# An antibody Fv against the putative mRNA interferase YoeB

A glutamate on a helix of the putative mRNA interferase YoeB marks this site, where the two chains of an antibody Fv met. Nearby lie a hydrophobic patch of strand residues and the target's tyrosine-bearing tail. All structures and binding effects described here were computed, and none was measured.

Target: MSQKTKLQNKKAATENAQVSFTTIGWEDFEHWRASDTKIHAEICRLIGECMRTPFEGLGKPEPLKGDLSGYWSRRITKEHRFVYYFSAGMLTVIACRYHY

Starting design: VH: QVQLTESGPGLVAPSQSLSITCTVSGFSLTKYFVHWVRQPPGKGLEWLVVIDPFGNKGYNSALKSRLSISKDNSKSQVFLKMNSLQTDDTAMYYCARRQGGLYWGQGTTLTVSS VL: DIELTQSPATLSVTPGDSVSLSCRASQSILKSLHWYQQKSHESPRLLIKYASKLESGIPSRFSGSGSGTDFTLSINSVETEDFGMYFCQQQALLRATFGGGTKLEIK

Computed backbone of the complex, before any changes:
């Protein structure tokens, strides 16, 4: 396998990394993009962190329990949480405004 | 065109079970939360249950033992079941799509009568 | 569980009056509160989301305010089409609660 083919495979894998939003997640994300650039930037940082290490790292990630079992949470601020689902290389942003 | 349409049996005897279907169009159940809410005649709104895009569910705690919700994403249908019906379960039953707040279907009437 | 208390239960007014309807939450819900109007024989209609954001197509005489536990829906110069029921709703990710409603009726 050539070095060019190995590089192309890495580029394709990186280009195929996926972030998806529920409609709540997207509405929250758009809200922050329009209203608070610091919170928006922190959410973008948490998205990147989730793609690198979905269950460890920034924001004190913790698994949610009860009816929310299967979701994870990271802290954005005292009042706001980043709620997400990660499986099979895809991050889904469930919500990123308010507490769950 | 976004639509939610409820369909159910109309009349059910006490102690039996309710099954109501919400058929949606113009949006995907893989992206939206769907709620069920009921309203007894002349009374207020009572939230029942929600199902999210991944099938996680939240319930009115007072009714949880009698409620179940499921969906079929490919058929664009959400299903509500309620067991052990009593006459005070008589109400209009709505499904609603969440986009910030709730956007409601037309509702379907359930009468529980012996 | 969150409880929402709406007051008054009934409000009798003449068209042209300005009114305020109250919704109080049992604990802080920040701004995660929505308002609905329901006219006779109709489904509820979203008026205000997130305490103060007017829904598209709703007349500007409607406004909402509040945060935390105390919320207000205001109607400036009530019109005859505004009579009906008004409900507040707390919205969480996998839970919701409605207030008991306020009936706005013609005096």
């Amino acid at each position: 396998m050539s070095q060019k083919t190995k590089l192309q495979n890495k580029k394709a894998a990186t280009e195929n990394a996926q972030v998806s939003f529920t409609t709540i997640g997207w509405e929250d994300f758009e809200h922050w993009r329009a209203s608070d650039t610091k919170i928006h930037a922190e959410i973008c940082r948490l998205i990147g962190e989730c793609m690198r290490t979905p269950f460890e790292g920034l924001g004190k990630p913790e698994p949610l329990k009860g009816d929310l079992s299967g979701y994870w949470s990271r802290r954005i601020t005292k009042e706001h949480r980043f709620v997400y689902y990660f499986s099979a290389g895809m991050l889904t942003v469930i919500a990123c405004r308010y507490h769950y | 065109q976004v639509q939610l349409t409820e369909s159910g049996p109309g009349l059910v005897a006490p102690s039996q079970s309710l099954s109501i279907t919400c058929t949606v169009s113009g949006f995907s159940l893989t992206k939206y939360f769907v709620h069920w809410v009921r309203q007894p005649p002349g009374k207020g709104l009572e939230w029942l249950v929600v199902i999210d895009p991944f099938g996680n569910k939240g319930y009115n705690s007072a009714l949880k033992s009698r409620l179940s919700i499921s969906k079929d994403n490919s058929k664009s249908q959400v299903f509500l079941k309620m067991n052990s019906l009593q006459t005070d379960d008589t109400a209009m039953y709505y499904c609603a799509r969440r986009q910030g707040g709730l956007y409601w279907g037309q509702g379907t009437t359930l009468t529980v009568s012996s | 569980d969150i409880e929402l208390t709406q007051s008054p239960a009934t409000l009798s007014v003449t068209p042209g009056d300005s009114v305020s309807l109250s919704c109080r939450a049992s604990q802080s819900i920040l701004k995660s509160l929505h308002w609905y109007q329901q006219k006779s024989h109709e489904s509820p209609r979203l008026l205000i989301k997130y305490a103060s954001k007017l829904e598209s197509g709703i007349p500007s005489r409607f406004s909402g305010s509040g945060s935390g536990t105390d919320f207000t829906l205001s109607i400036n110069s009530v019109e005859t089409e505004d009579f009906g029921m008004y409900f507040c709703q707390q919205q969480a990710l996998l839970r919701a609660t409605f207030g008991g409603g306020t009936k706005l009726e013609i005096k």

Numbering is sequential along each chain and follows no antibody scheme. Binder residues carry VH or VL, and residues without a prefix belong to the target.

At the start, the glutamate, E27, formed a salt bridge with VL K49 and hydrogen bonds with VL Y50 and the backbone of VH G100. CDR-H1 lay along T23 and I24, CDR-H2 covered Y71 and the strands, and VL reached L68 and Y98. Each trial made one replacement in the running best.

## The VH loops at E27, Y71 and T23

Trial 1 made VH Q99K in CDR-H3, and predicted binding was weaker. Like the glutamine, the lysine only grazed E27, while VL K49 lost its salt bridge and VL Y50 its hydrogen bond to that residue. The added charge apparently disturbed E27's partners without replacing them.

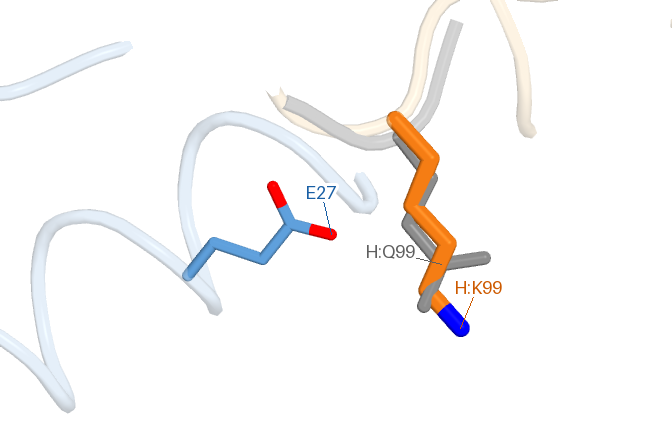
VH Q99K beside E27, with the old side chain in gray, the new one in orange and the target in blue. Dashes in these pictures mark polar contacts in a single prediction; the discussion ignores those that don't recur across predictions.

In trial 2, VH N56L in CDR-H2 sharply decreased predicted affinity. The asparagine had hydrogen-bonded to Y71, which leucine's side chain cannot do. The variant could not be placed reliably on the target, so blaming the missing amide is an inference.

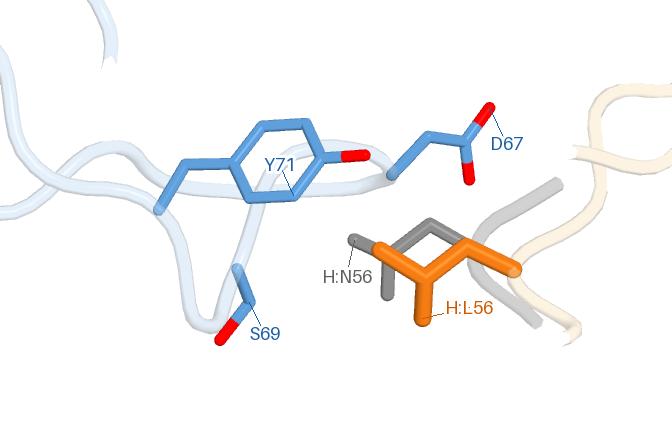
VH N56L with target D67, S69 and Y71.

VH K31Y, trial 3, was computed to be strongly unfavorable. This CDR-H1 lysine had hydrogen-bonded to S20 and, through its backbone, to T23. A rigid ring may fit poorly against that stretch, though the modelled complex was too uncertain to tell.

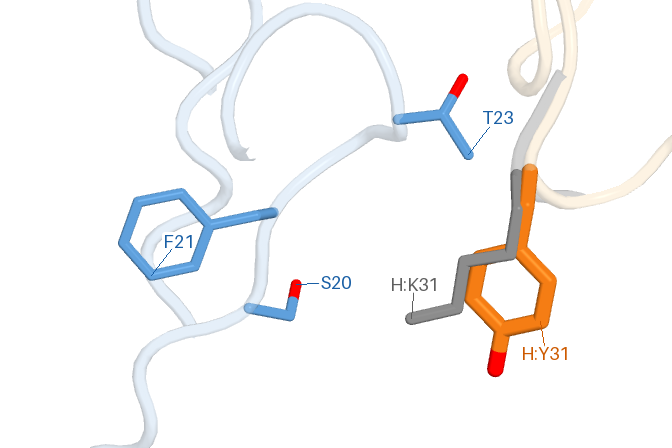
VH K31Y with target S20, F21 and T23.

With VH G55D in trial 4, predicted binding was stronger, and the variant became the running best. Neither residue at this CDR-H2 position touched the target consistently, so the contacts do not explain the gain. Aspartate suits tight turns and may have steadied the loop between VH F54 and VH N56.

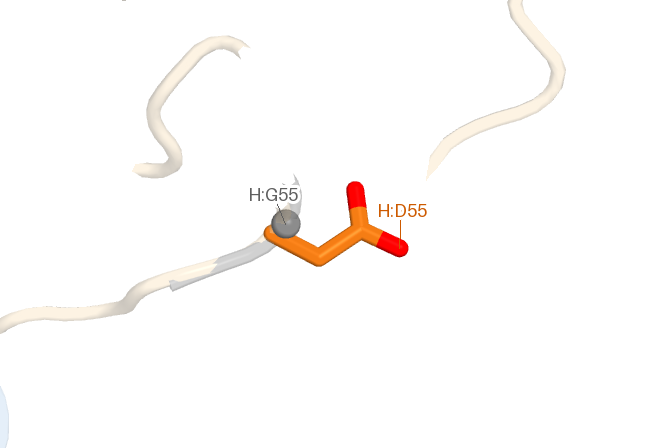
VH G55D, with no target residue near enough to draw.

## The VL leucines at Y98 and I94

Trial 5 introduced VL L30Y in CDR-L1, and predicted binding was much weaker. The tyrosine lay against E79 and Y98, just as the leucine had. However, VL S32 came off Y98, and VL Y50 lost both its hydrogen bond and its packing with E27, suggesting that the larger ring displaced its neighbors.

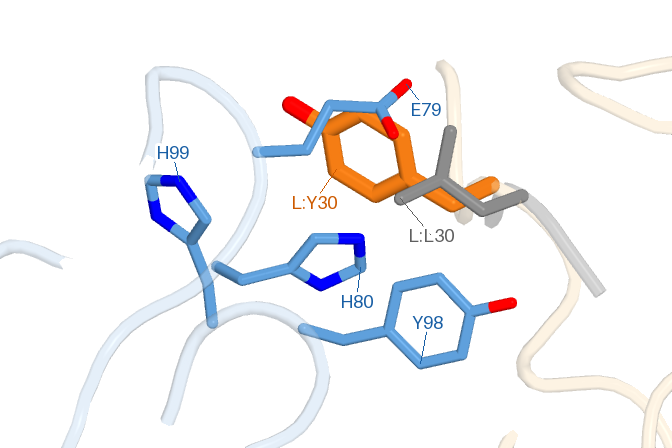
VL L30Y with target E79, H80, Y98 and H99.

Predicted affinity decreased steeply with VL L93Y in trial 6. The CDR-L3 leucine had rested on I94 in the hydrophobic patch, and the variant found no dependable binding position. Tyrosine was probably too long or too polar for that space.

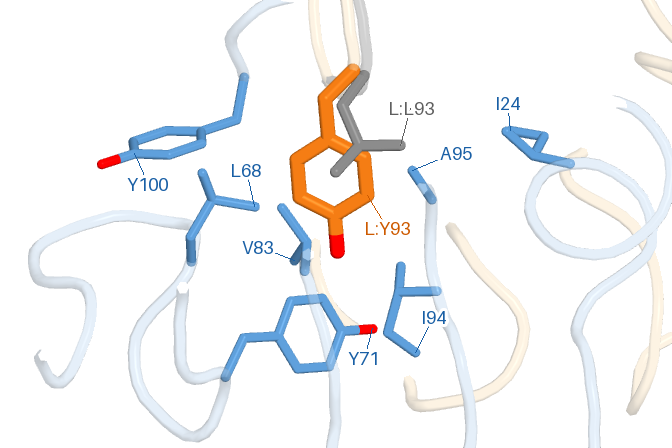
VL L93Y laid onto the earlier design's pose, with target I24, L68, Y71, V83, I94, A95 and Y100.

## CDR-H1 and CDR-H2 along the helix and strands

Trial 7 tested VH N56D, which was computed to be highly unfavorable. In the running best the asparagine packed against Y71; with aspartate, the docking was unresolved. Aspartate keeps the shape but trades a hydrogen-bond donor for a negative charge, plausibly unwelcome near target D67 and next to VH D55.

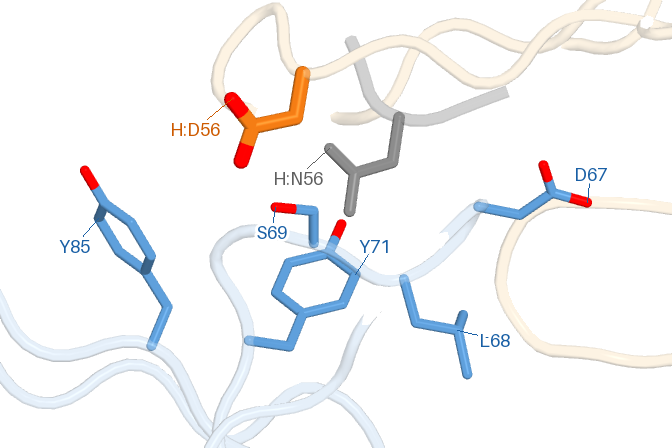
VH N56D with target D67, L68, S69, Y71 and Y85.

For VH N56F in trial 8, predicted binding was far weaker. Phenylalanine might in principle stack on Y71 where the asparagine had rested, but no trustworthy complex emerged. Together with leucine, it suggested that the position has little use for hydrophobic bulk.

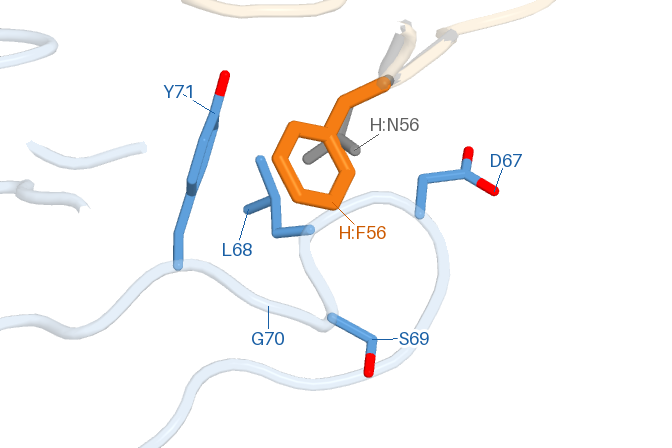
VH N56F with target D67, L68, S69, G70 and Y71.

Trial 9 brought VH Y32N into CDR-H1, and predicted affinity increased. The tyrosine had simply leaned on T23, whereas the asparagine kept that packing and added a hydrogen bond. VH D52 also gained packing against Y71. A short amide seems better matched to a small polar threonine, and this replacement joined VH G55D in the running best.

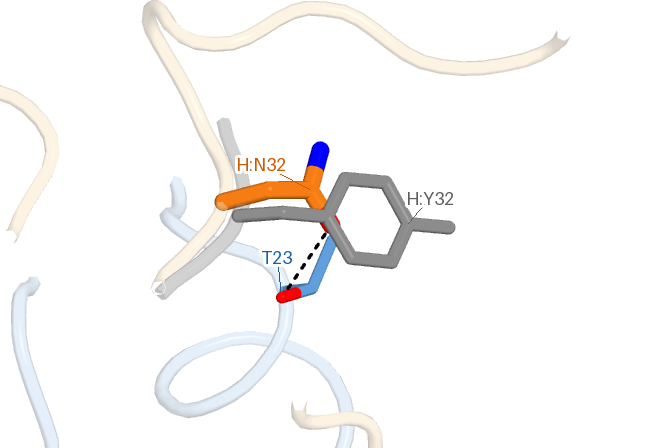
VH Y32N with target T23.

In trial 10, VH F54L made predicted binding much weaker. The CDR-H2 phenylalanine had spanned Y71, Y85, T92 and I94, but leucine reached only the tyrosines. VL L93 also lost a contact it had by then made with A95. The full ring appears necessary to cover these strands.

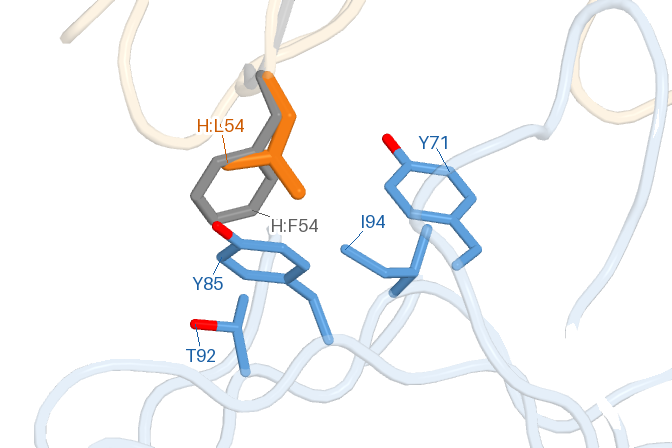
VH F54L with target Y71, Y85, T92 and I94.

VH F33R, in trial 11, greatly decreased predicted affinity. The CDR-H1 phenylalanine had sat against T22 and I24, while the arginine found no lasting partner and the Fv shifted on the target. Contacts from VH D52 to Y71 and VL L93 to A95 disappeared, as did the VL K49 salt bridge. A charged group probably could not stand in for the ring on this largely nonpolar surface.

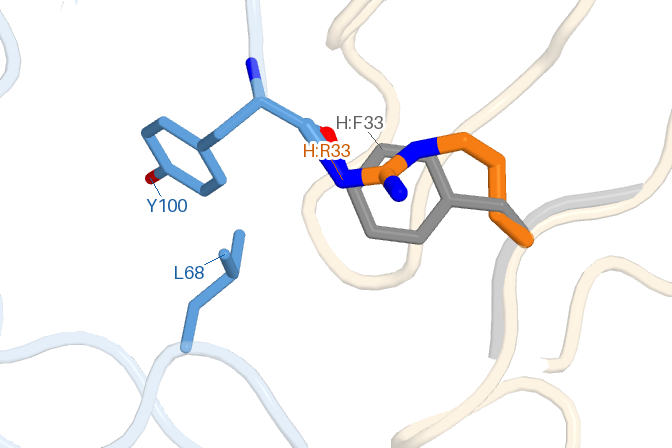
VH F33R with target L68 and Y100, the old binder laid onto the new pose.

Trial 12, VH N56V, was computed to be unfavorable. Valine kept the asparagine's contact with Y71 and added L68. Elsewhere, VH K64 gained a salt bridge with D67 and VL L30 touched E79, while VL L93 left A95. The extra contacts did not translate into a better outcome. Valine's compactness may explain why it cost less than leucine or phenylalanine, but every alternative lacked asparagine's neutral amide.

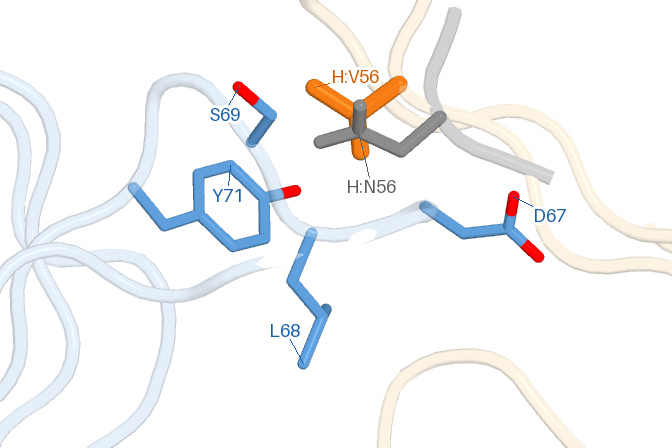
VH N56V with target D67, L68, S69 and Y71.

## The VL loops and the target's tail

Predicted binding was much weaker after VL S32F in trial 13. The CDR-L1 serine had touched Y98, and phenylalanine reached both Y98 and R97. The contacts alone do not account for the loss, although crowding against the tail is plausible.

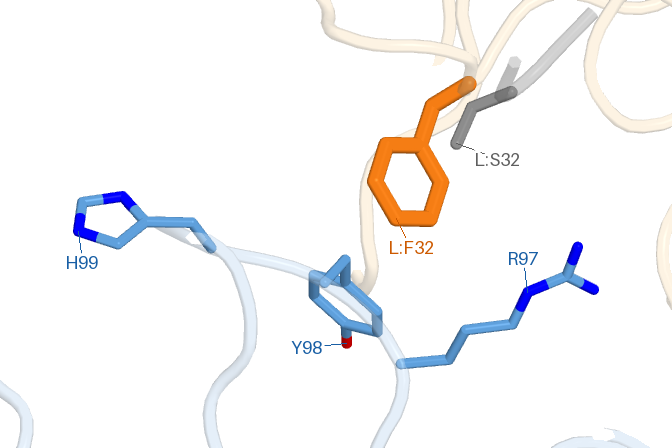
VL S32F with target R97, Y98 and H99.

Trial 14 placed VL Y50R in CDR-L2, and predicted affinity decreased markedly. The tyrosine had hydrogen-bonded to E27 while packing against E27, R97 and Y98. Arginine formed a salt bridge with E27, but gave up that packing and brought positive charge close to R97. VL K49 lost its own bridge, and VL L93 its contact with A95. In effect, one salt bridge seems to have displaced another at the price of the ring.

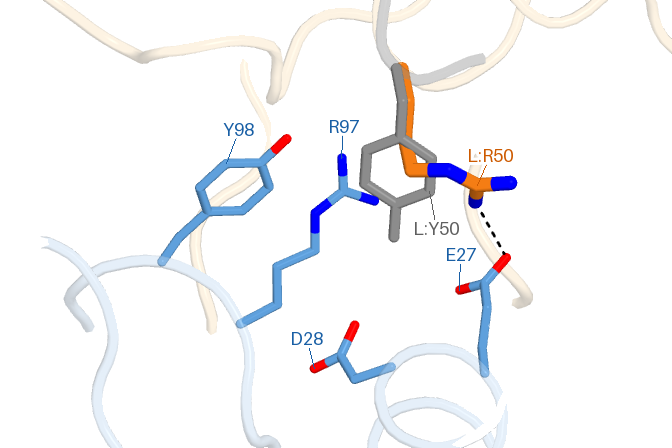
VL Y50R with target E27, D28, R97 and Y98.

In trial 15, VL A92S in CDR-L3 was computed to be favorable and was kept. Neither alanine nor serine held a contact with the target. Across the interface, VH N56 gained a hydrogen bond to the backbone of D67, while VL L93 lost A95. The effect was presumably indirect, perhaps a small change in how the Fv sat.

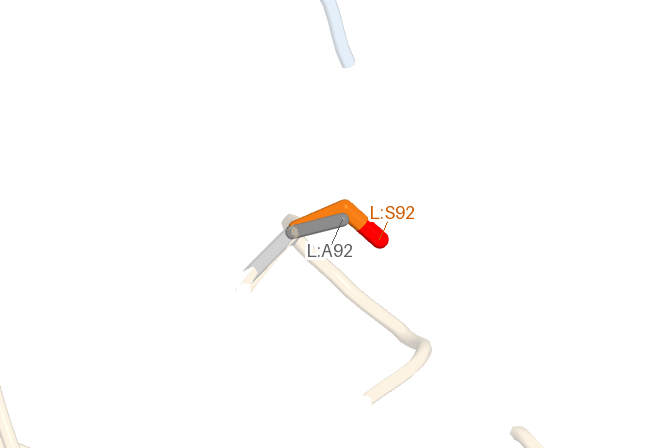
VL A92S, with no target residue near enough to draw.

## The interface as a whole

The best design overall carried VH Y32N/G55D and VL A92S. Its predicted binding was far stronger than the starting design's, and its interface was modelled with confidence.

Final design: VH: QVQLTESGPGLVAPSQSLSITCTVSGFSLTKNFVHWVRQPPGKGLEWLVVIDPFDNKGYNSALKSRLSISKDNSKSQVFLKMNSLQTDDTAMYYCARRQGGLYWGQGTTLTVSS VL: DIELTQSPATLSVTPGDSVSLSCRASQSILKSLHWYQQKSHESPRLLIKYASKLESGIPSRFSGSGSGTDFTLSINSVETEDFGMYFCQQQSLLRATFGGGTKLEIK

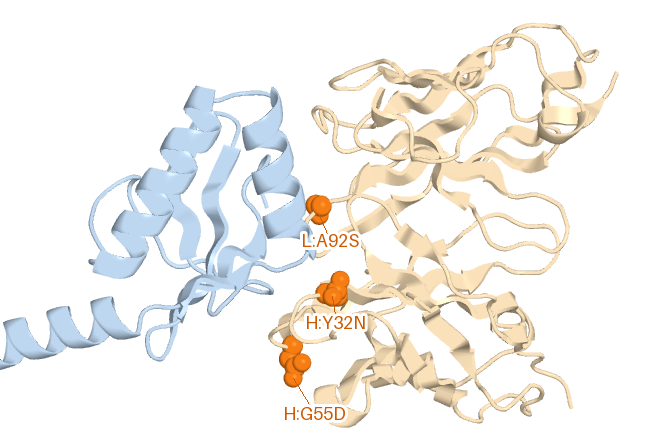
The final complex, with the target in pale blue, the binder in pale orange and the side chains that differ from the start as orange spheres.

The predictions favor a hydrophobic core, with phenylalanine at VH 54 over Y71, Y85, T92 and I94, phenylalanine at VH 33 against I24 and I94, and leucine at VL 93 among L68, I94 and Y100. At the edges they favor short neutral amides: VH N32 for T23, and VH N56 for Y71 and the D67 backbone. E27 was best served by VL K49, VL Y50 and the VH G100 backbone, with the tyrosine also covering R97 and Y98.

They disfavor extra positive charge at VH 33, VH 99 or VL 50, an acid or hydrophobe at VH 56, and a smaller side chain at VH 54. New aromatic rings at VH 31 and at VL 30, 32 and 93 were all costly. Just off the interface, the predictions favor the small polar side chains of VH D55 and VL S92.